# Designing a minibinder against a VRR-NUC domain

The target was a bacterial VRR-NUC domain-containing protein.

Target sequence: MTPEGKVKKQVKKILDDIGAYHFSPMTAGFGRSGVPDIIACVKGKFIGIECKAGKNEPTLLQKHNMKLINQSGGLSIVVNESNIEALLTLVKEI

Starting minibinder: QNSSLSSSSRRSRIAALIQIRSLLGLIDSKDARRAFMRMVEAALNGASDEEIERAKRSARRSFEKGGVSPEIFRQAEAPVDKIARLKRAQ

All structures and binding effects here are computed estimates that only experiments could confirm.

## The binder's two contact helices and the loop after helix 1

Step 1 combined the binder edits Arg11Leu, Ala15Val and Leu26Trp, and was predicted to weaken binding greatly. Originally, Arg11 lay against target Thr89, Ala15 against Thr89 and Leu90, and Leu26 against Met66, Lys67 and Asn70. The variant had no reliable placement. Larger side chains at 15 and 26 may have crowded the helix, but no edit was isolated.

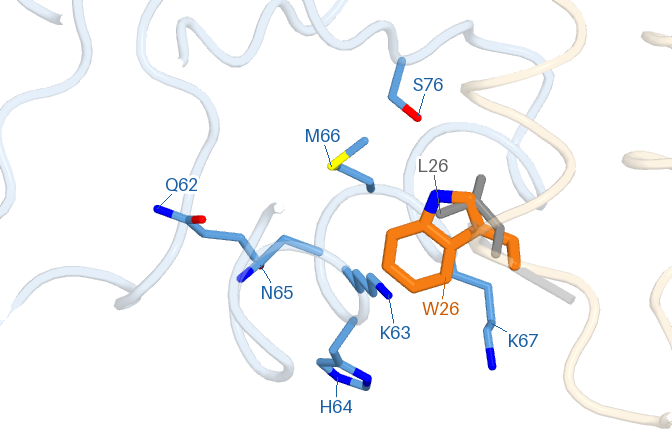
Leu26Trp on the earlier pose near target Met66 and Lys67, with the old side chain gray, the new one orange and target residues blue. Throughout, dashed lines are the polar contacts of just the one model drawn; the text counts only contacts that most of the models share.

Step 2 tried Ile18Arg, Leu26Ile and Gln75Asn, together predicted to be strongly deleterious. In helix 1, Ile18 had touched target Ile77, Asn83 and Leu90. In helix 4, Gln75 had hydrogen-bonded to target Asn70 and the backbone of Asn70 and Gly74. No dependable pose remained. Arginine brings charge to a mostly oily patch, and asparagine has less reach than glutamine, so either could have contributed.

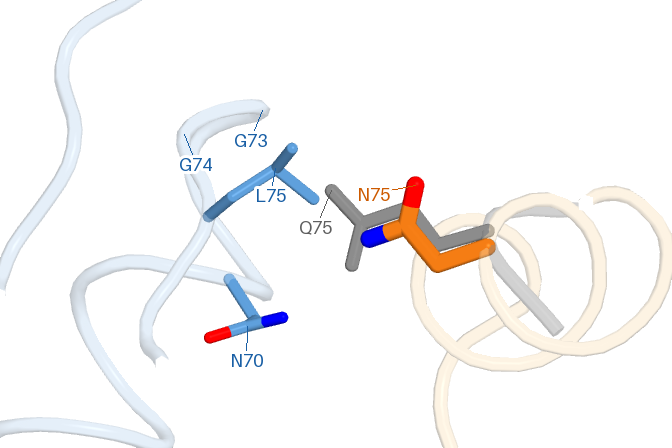
Gln75Asn on the earlier pose, beside target Asn70, Gly74 and Leu75.

In step 3, Ile18Glu, Gln19Asn and Ile72Ala were predicted to destabilize the complex severely. Gln19 had rested on target Leu90, and Ile72 on target Asn70. Shortening both while charging position 18 plausibly removed too much nonpolar contact, although the resulting pose was too uncertain to show this.

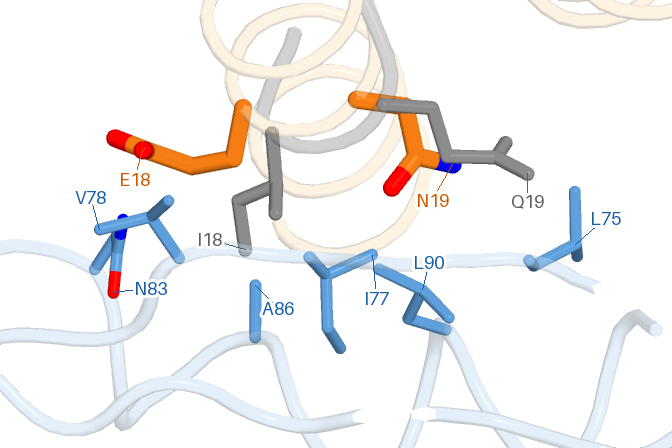
Ile18Glu and Gln19Asn on the earlier pose, near target Ile77, Asn83 and Leu90.

Step 4 made the single edit Asp28Pro, which was predicted to weaken binding sharply. This loop aspartate had formed a salt bridge with target Lys67, and the variant found no trustworthy pose. Proline both removes the charge and restricts the backbone, so either effect might be responsible.

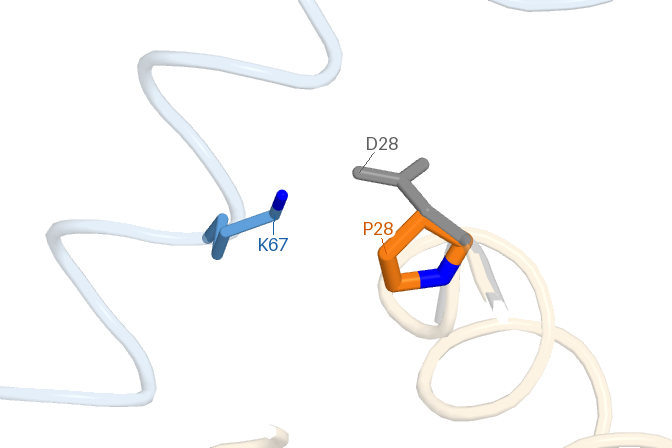
Asp28Pro on the earlier pose, opposite target Lys67.

## The edges of the interface and the Gln75 hydrogen bonds

Step 5 brought together Arg11Tyr, Arg21Tyr and Glu71Arg, with a strongly deleterious predicted effect. The binder shifted position. Where Arg21 had paired with target Glu57, Tyr21 lay against Val79, Asn83, Ala86, Leu87 and Leu90 and hydrogen-bonded to Asn83. Meanwhile, position 11 left target Thr89 and position 71 left target Gly73. One well-packed residue evidently did not make a better interface.

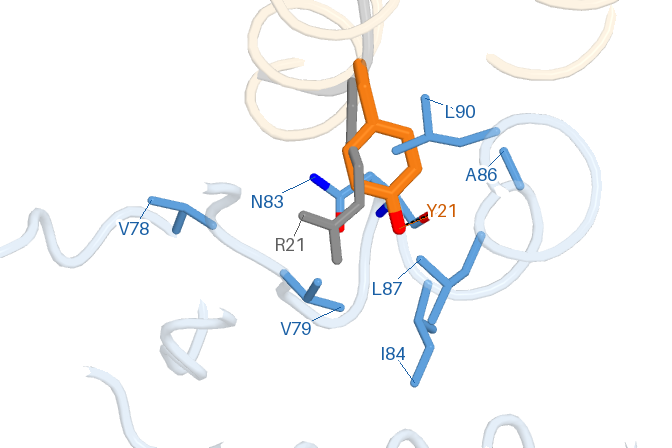
Arg21Tyr near target Val79, Asn83 and Leu87, with the old binder laid onto the new pose.

Glu71Phe, alone in step 6, was predicted to destabilize the complex substantially. Glu71 had sat against target Gly73, and with phenylalanine the binder could not be placed reliably. An aromatic ring may fit this polar edge poorly, though that modest original contact does not explain so large an effect.

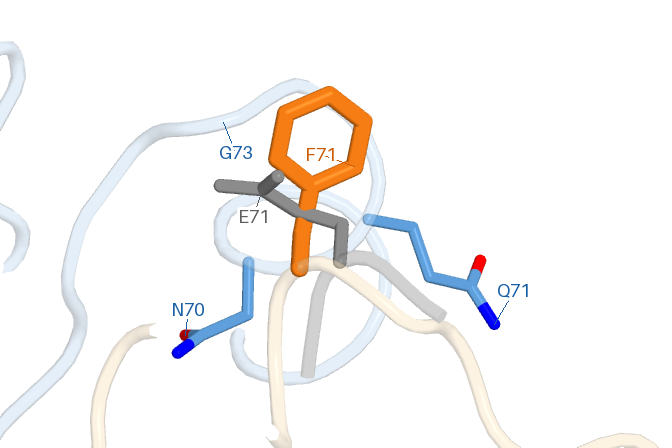
Glu71Phe beside target Asn70, Gln71 and Gly73.

Step 7, Gln75Glu, was predicted to weaken binding greatly. Glutamate is nearly the same shape as glutamine but lacks the amide NH2 that can donate hydrogen bonds to backbone carbonyls. Gln75's bonds to target Asn70 and Gly74 probably depended on that donor, and no credible pose survived the swap.

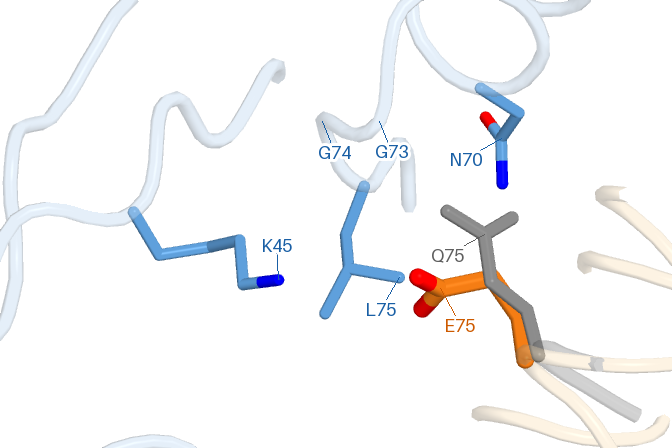
Gln75Glu on the earlier pose, near target Asn70, Gly74 and Leu75.

For step 8, Arg10His, Ile18His and Glu71Leu were predicted to be highly deleterious. In an altered pose, position 10 lost its salt bridge to target Glu85, and Leu71 touched target Leu75. His18 hydrogen-bonded to target Lys55's backbone and to Glu57, away from the Ile77 and Leu90 patch, which may suit a more hydrophobic residue.

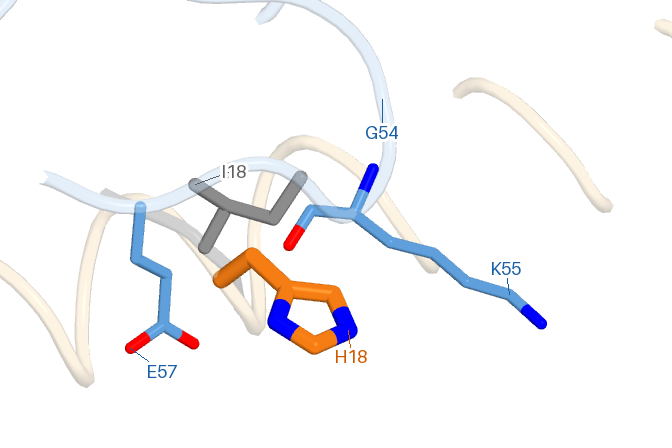
Ile18His near target Lys55 and Glu57, with the old binder laid onto the new pose.

Arg21Asn in step 9 was predicted to be roughly neutral and was not carried forward. The pose changed, and the salt bridge to target Glu57 gave way to a hydrogen bond from Asn21's backbone to target Asn83. That bridge therefore appeared dispensable.

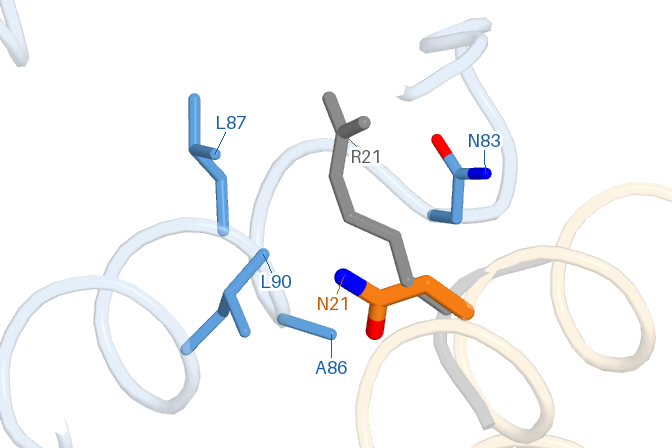
Arg21Asn near target Asn83 and Ala86, with the old binder laid onto the new pose.

Step 10 combined Arg21Glu, Leu23Phe and Ser69Pro, for a large predicted destabilization. Leu23 and Ser69 had only grazed target Asn70 and Gln71, respectively, and none of the new residues held a steady contact. Binder Arg11, Gln19 and Gln75 also lost their packing on target Thr89, Leu90 and Leu75, suggesting a disturbance beyond the edited sites.

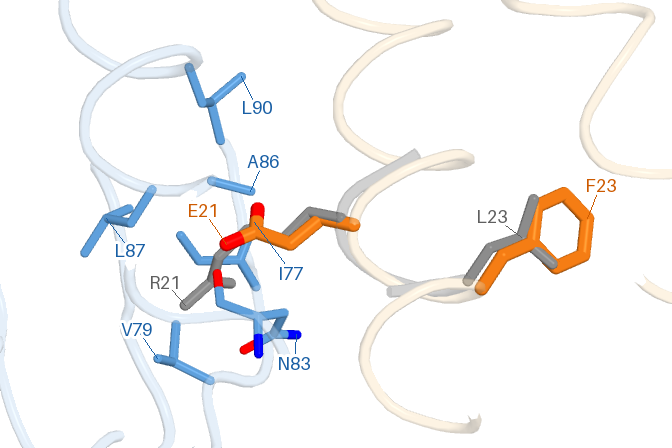
Arg21Glu and Leu23Phe near target Ile77, Asn83 and Leu90, with the old binder laid onto the new pose.

## Helix 1 along target Ile77, Val78 and Leu90

Step 11, Gln19Leu, was predicted to strengthen binding. Leucine kept glutamine's contact with target Leu90, and neighboring binder Ile18 gained one with target Ala86. Replacing a polar amide with hydrocarbon probably matched this hydrophobic surface better. The variant became the best design so far.

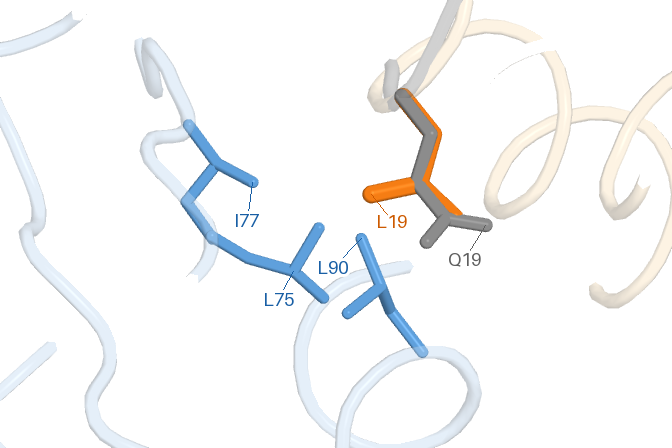
Gln19Leu beside target Leu75, Ile77 and Leu90.

On that background, step 12 added Ser22Lys, Ser69Asp and Lys82Ala, which were predicted to weaken binding drastically. Ser22 had nestled against target Ile77 and hydrogen-bonded to the backbone of Val78, while Ser69 and Lys82 only brushed target Gln71 and Glu93. No convincing pose emerged. A long lysine at the close-fitting position 22 is a plausible, but unisolated, cause.

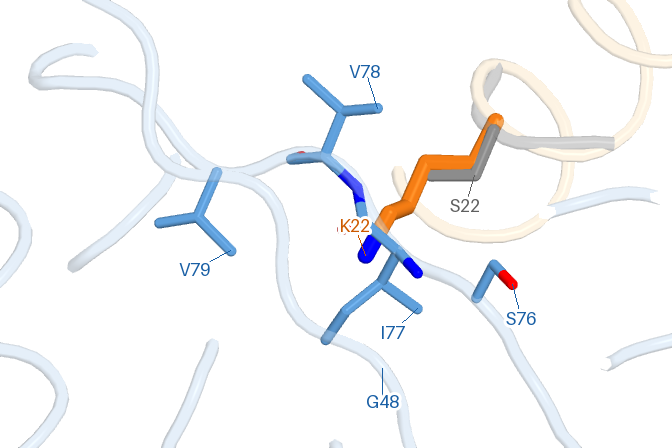
Ser22Lys on the earlier pose, near target Ser76, Ile77 and Val78.

In step 13, Arg11His, Ile14Ala and Ser22Phe were predicted to be strongly deleterious. His11 still touched target Thr89, but Ala14 lost isoleucine's contact with target Ala86. Phe22 lay on target Ile77 and Val78 without serine's hydrogen bond. Binder Glu71 gained target Gln71, yet Ile18, Leu19 and Gln75 each lost packing, as if the ring had pushed the binder outward.

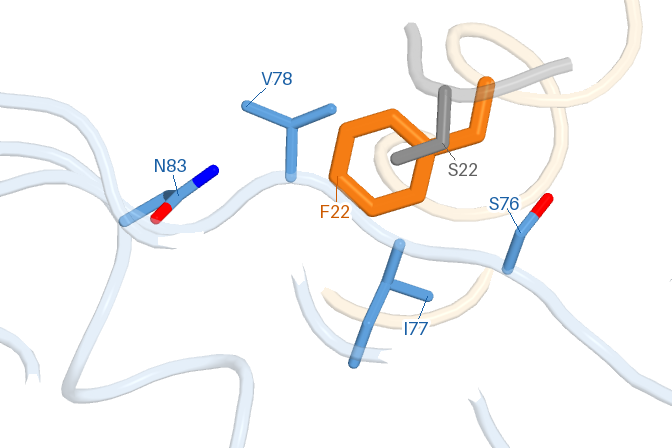
Ser22Phe beside target Ile77, Val78 and Asn83.

Step 14 introduced Ile18Leu, Ser22Asn and Gly25Leu, which were predicted to stabilize the complex. Leu18 kept isoleucine's partners and also reached target Leu87. Asn22 preserved the Ile77 contact and the Val78 backbone bond. Leu25 skimmed target Met66 and Val78 as well as Lys63, which glycine had grazed. Binder Glu71 gained target Gln71, while Arg11, Ile14 and Leu19 lost their packing.

Fuller coverage by Leu18 may have helped, but the credit belongs to the edits jointly. All three joined Leu19 in the best design so far.

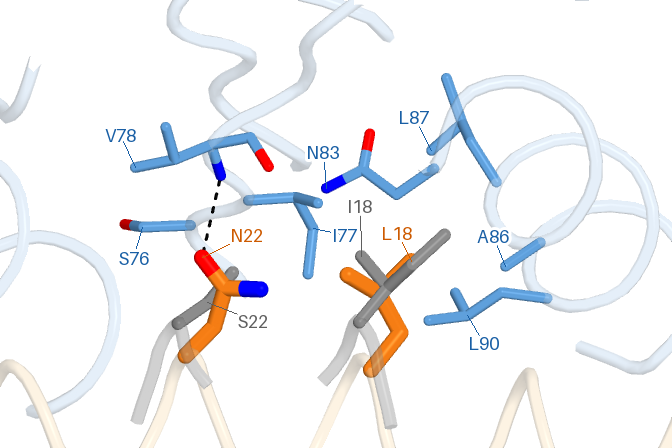
Ile18Leu and Ser22Asn against target Ile77, Val78, Leu87 and Leu90.

Asn22Tyr, in step 15, was predicted to weaken binding greatly. Tyrosine retained the Val78 backbone bond and added another to target Asn83, but binder Leu18 came away from target Ile77, Ala86 and Leu87. The ring seemed to gain its contacts at its neighbor's expense, so the hydrogen bond alone was insufficient.

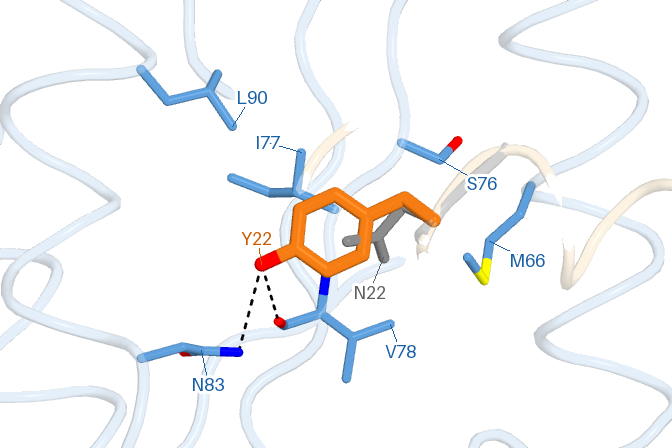
Asn22Tyr near target Ile77, Val78 and Asn83.

Step 16, Leu23Glu, was predicted to destabilize the complex markedly. Both side chains merely brushed target Asn70. Binder Leu19 and Leu25 gained packing, while Leu18 lost target Leu87 and Gln75 lost target Leu75. The local contact does not explain the result; Leu23 may instead have supported the binder's own fold.

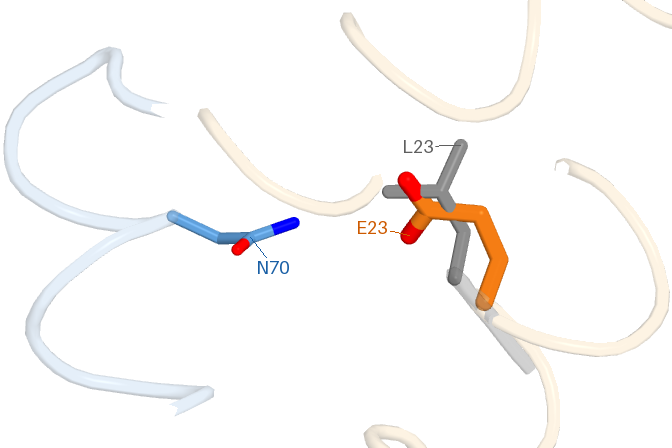
Leu23Glu beside target Asn70.

With Asn22Val in step 17, the predicted effect was strongly deleterious. Valine touched target Met66, Ser76, Ile77 and Val78, and binder Ile14, Leu19 and Leu25 gained packing. However, the Val78 hydrogen bond disappeared, as did Leu18's contact with target Leu87. Taken with the other variants, this suggests that position 22 needed to be both compact and polar.

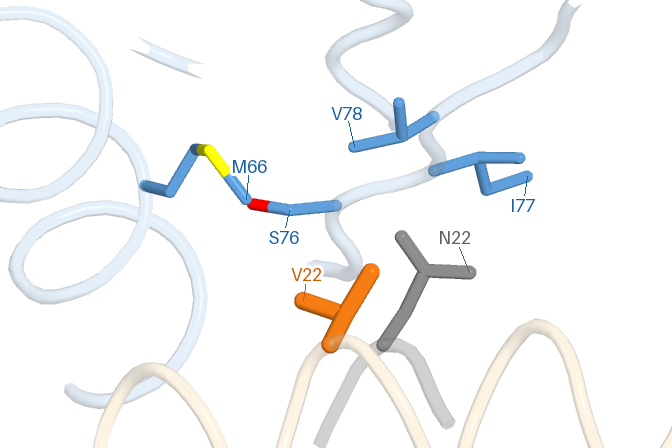
Asn22Val among target Met66, Ser76, Ile77 and Val78.

## What this target wants from a binder

The best design overall came from step 14 and carried Ile18Leu, Gln19Leu, Ser22Asn and Gly25Leu. It had a confidently modelled interface and was predicted to bind far better than the starting design.

Final sequence: QNSSLSSSSRRSRIAALLLIRNLLLLIDSKDARRAFMRMVEAALNGASDEEIERAKRSARRSFEKGGVSPEIFRQAEAPVDKIARLKRAQ

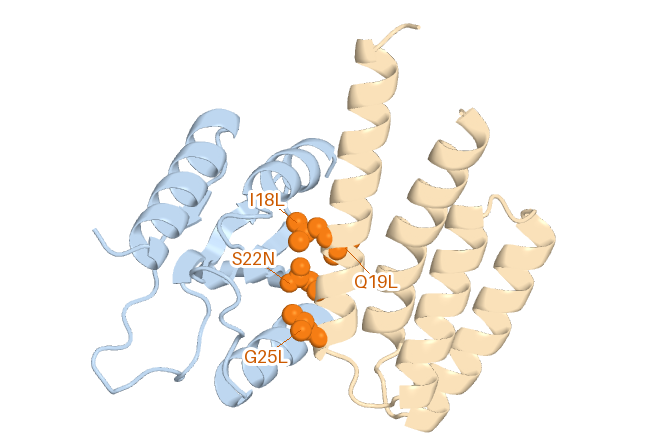
The final complex, with the target pale blue, the binder pale orange and side chains that differ from the start as orange spheres.

The predictions favor an aliphatic residue at binder position 18, covering target Ile77, Ala86, Leu87 and Leu90. They also favor leucine over glutamine at 19, although its direct packing did not persist. Position 22 suits serine or asparagine, bonded to the target's Val78 backbone, and position 75 suits glutamine, bonded to target Asn70 and Gly74.

Around these, the favored design kept binder Ala15 against target Thr89 and Leu90, Leu26 against Met66, Lys67 and Asn70, and Glu71 and Ile72 along Asn70 to Gly73. Binder Asp28 paired with target Lys67, and Ser12 and Lys82 with target Glu93. Most of these positions were never varied alone.

The predictions disfavor tyrosine or valine at 22, glutamate at 23 or 75, proline at 28 and phenylalanine at 71. Charged or polar residues at 18 also fared poorly, though only in combination with other edits. Added contacts were not enough when they came with a looser fit at Leu18 or the loss of a backbone hydrogen bond.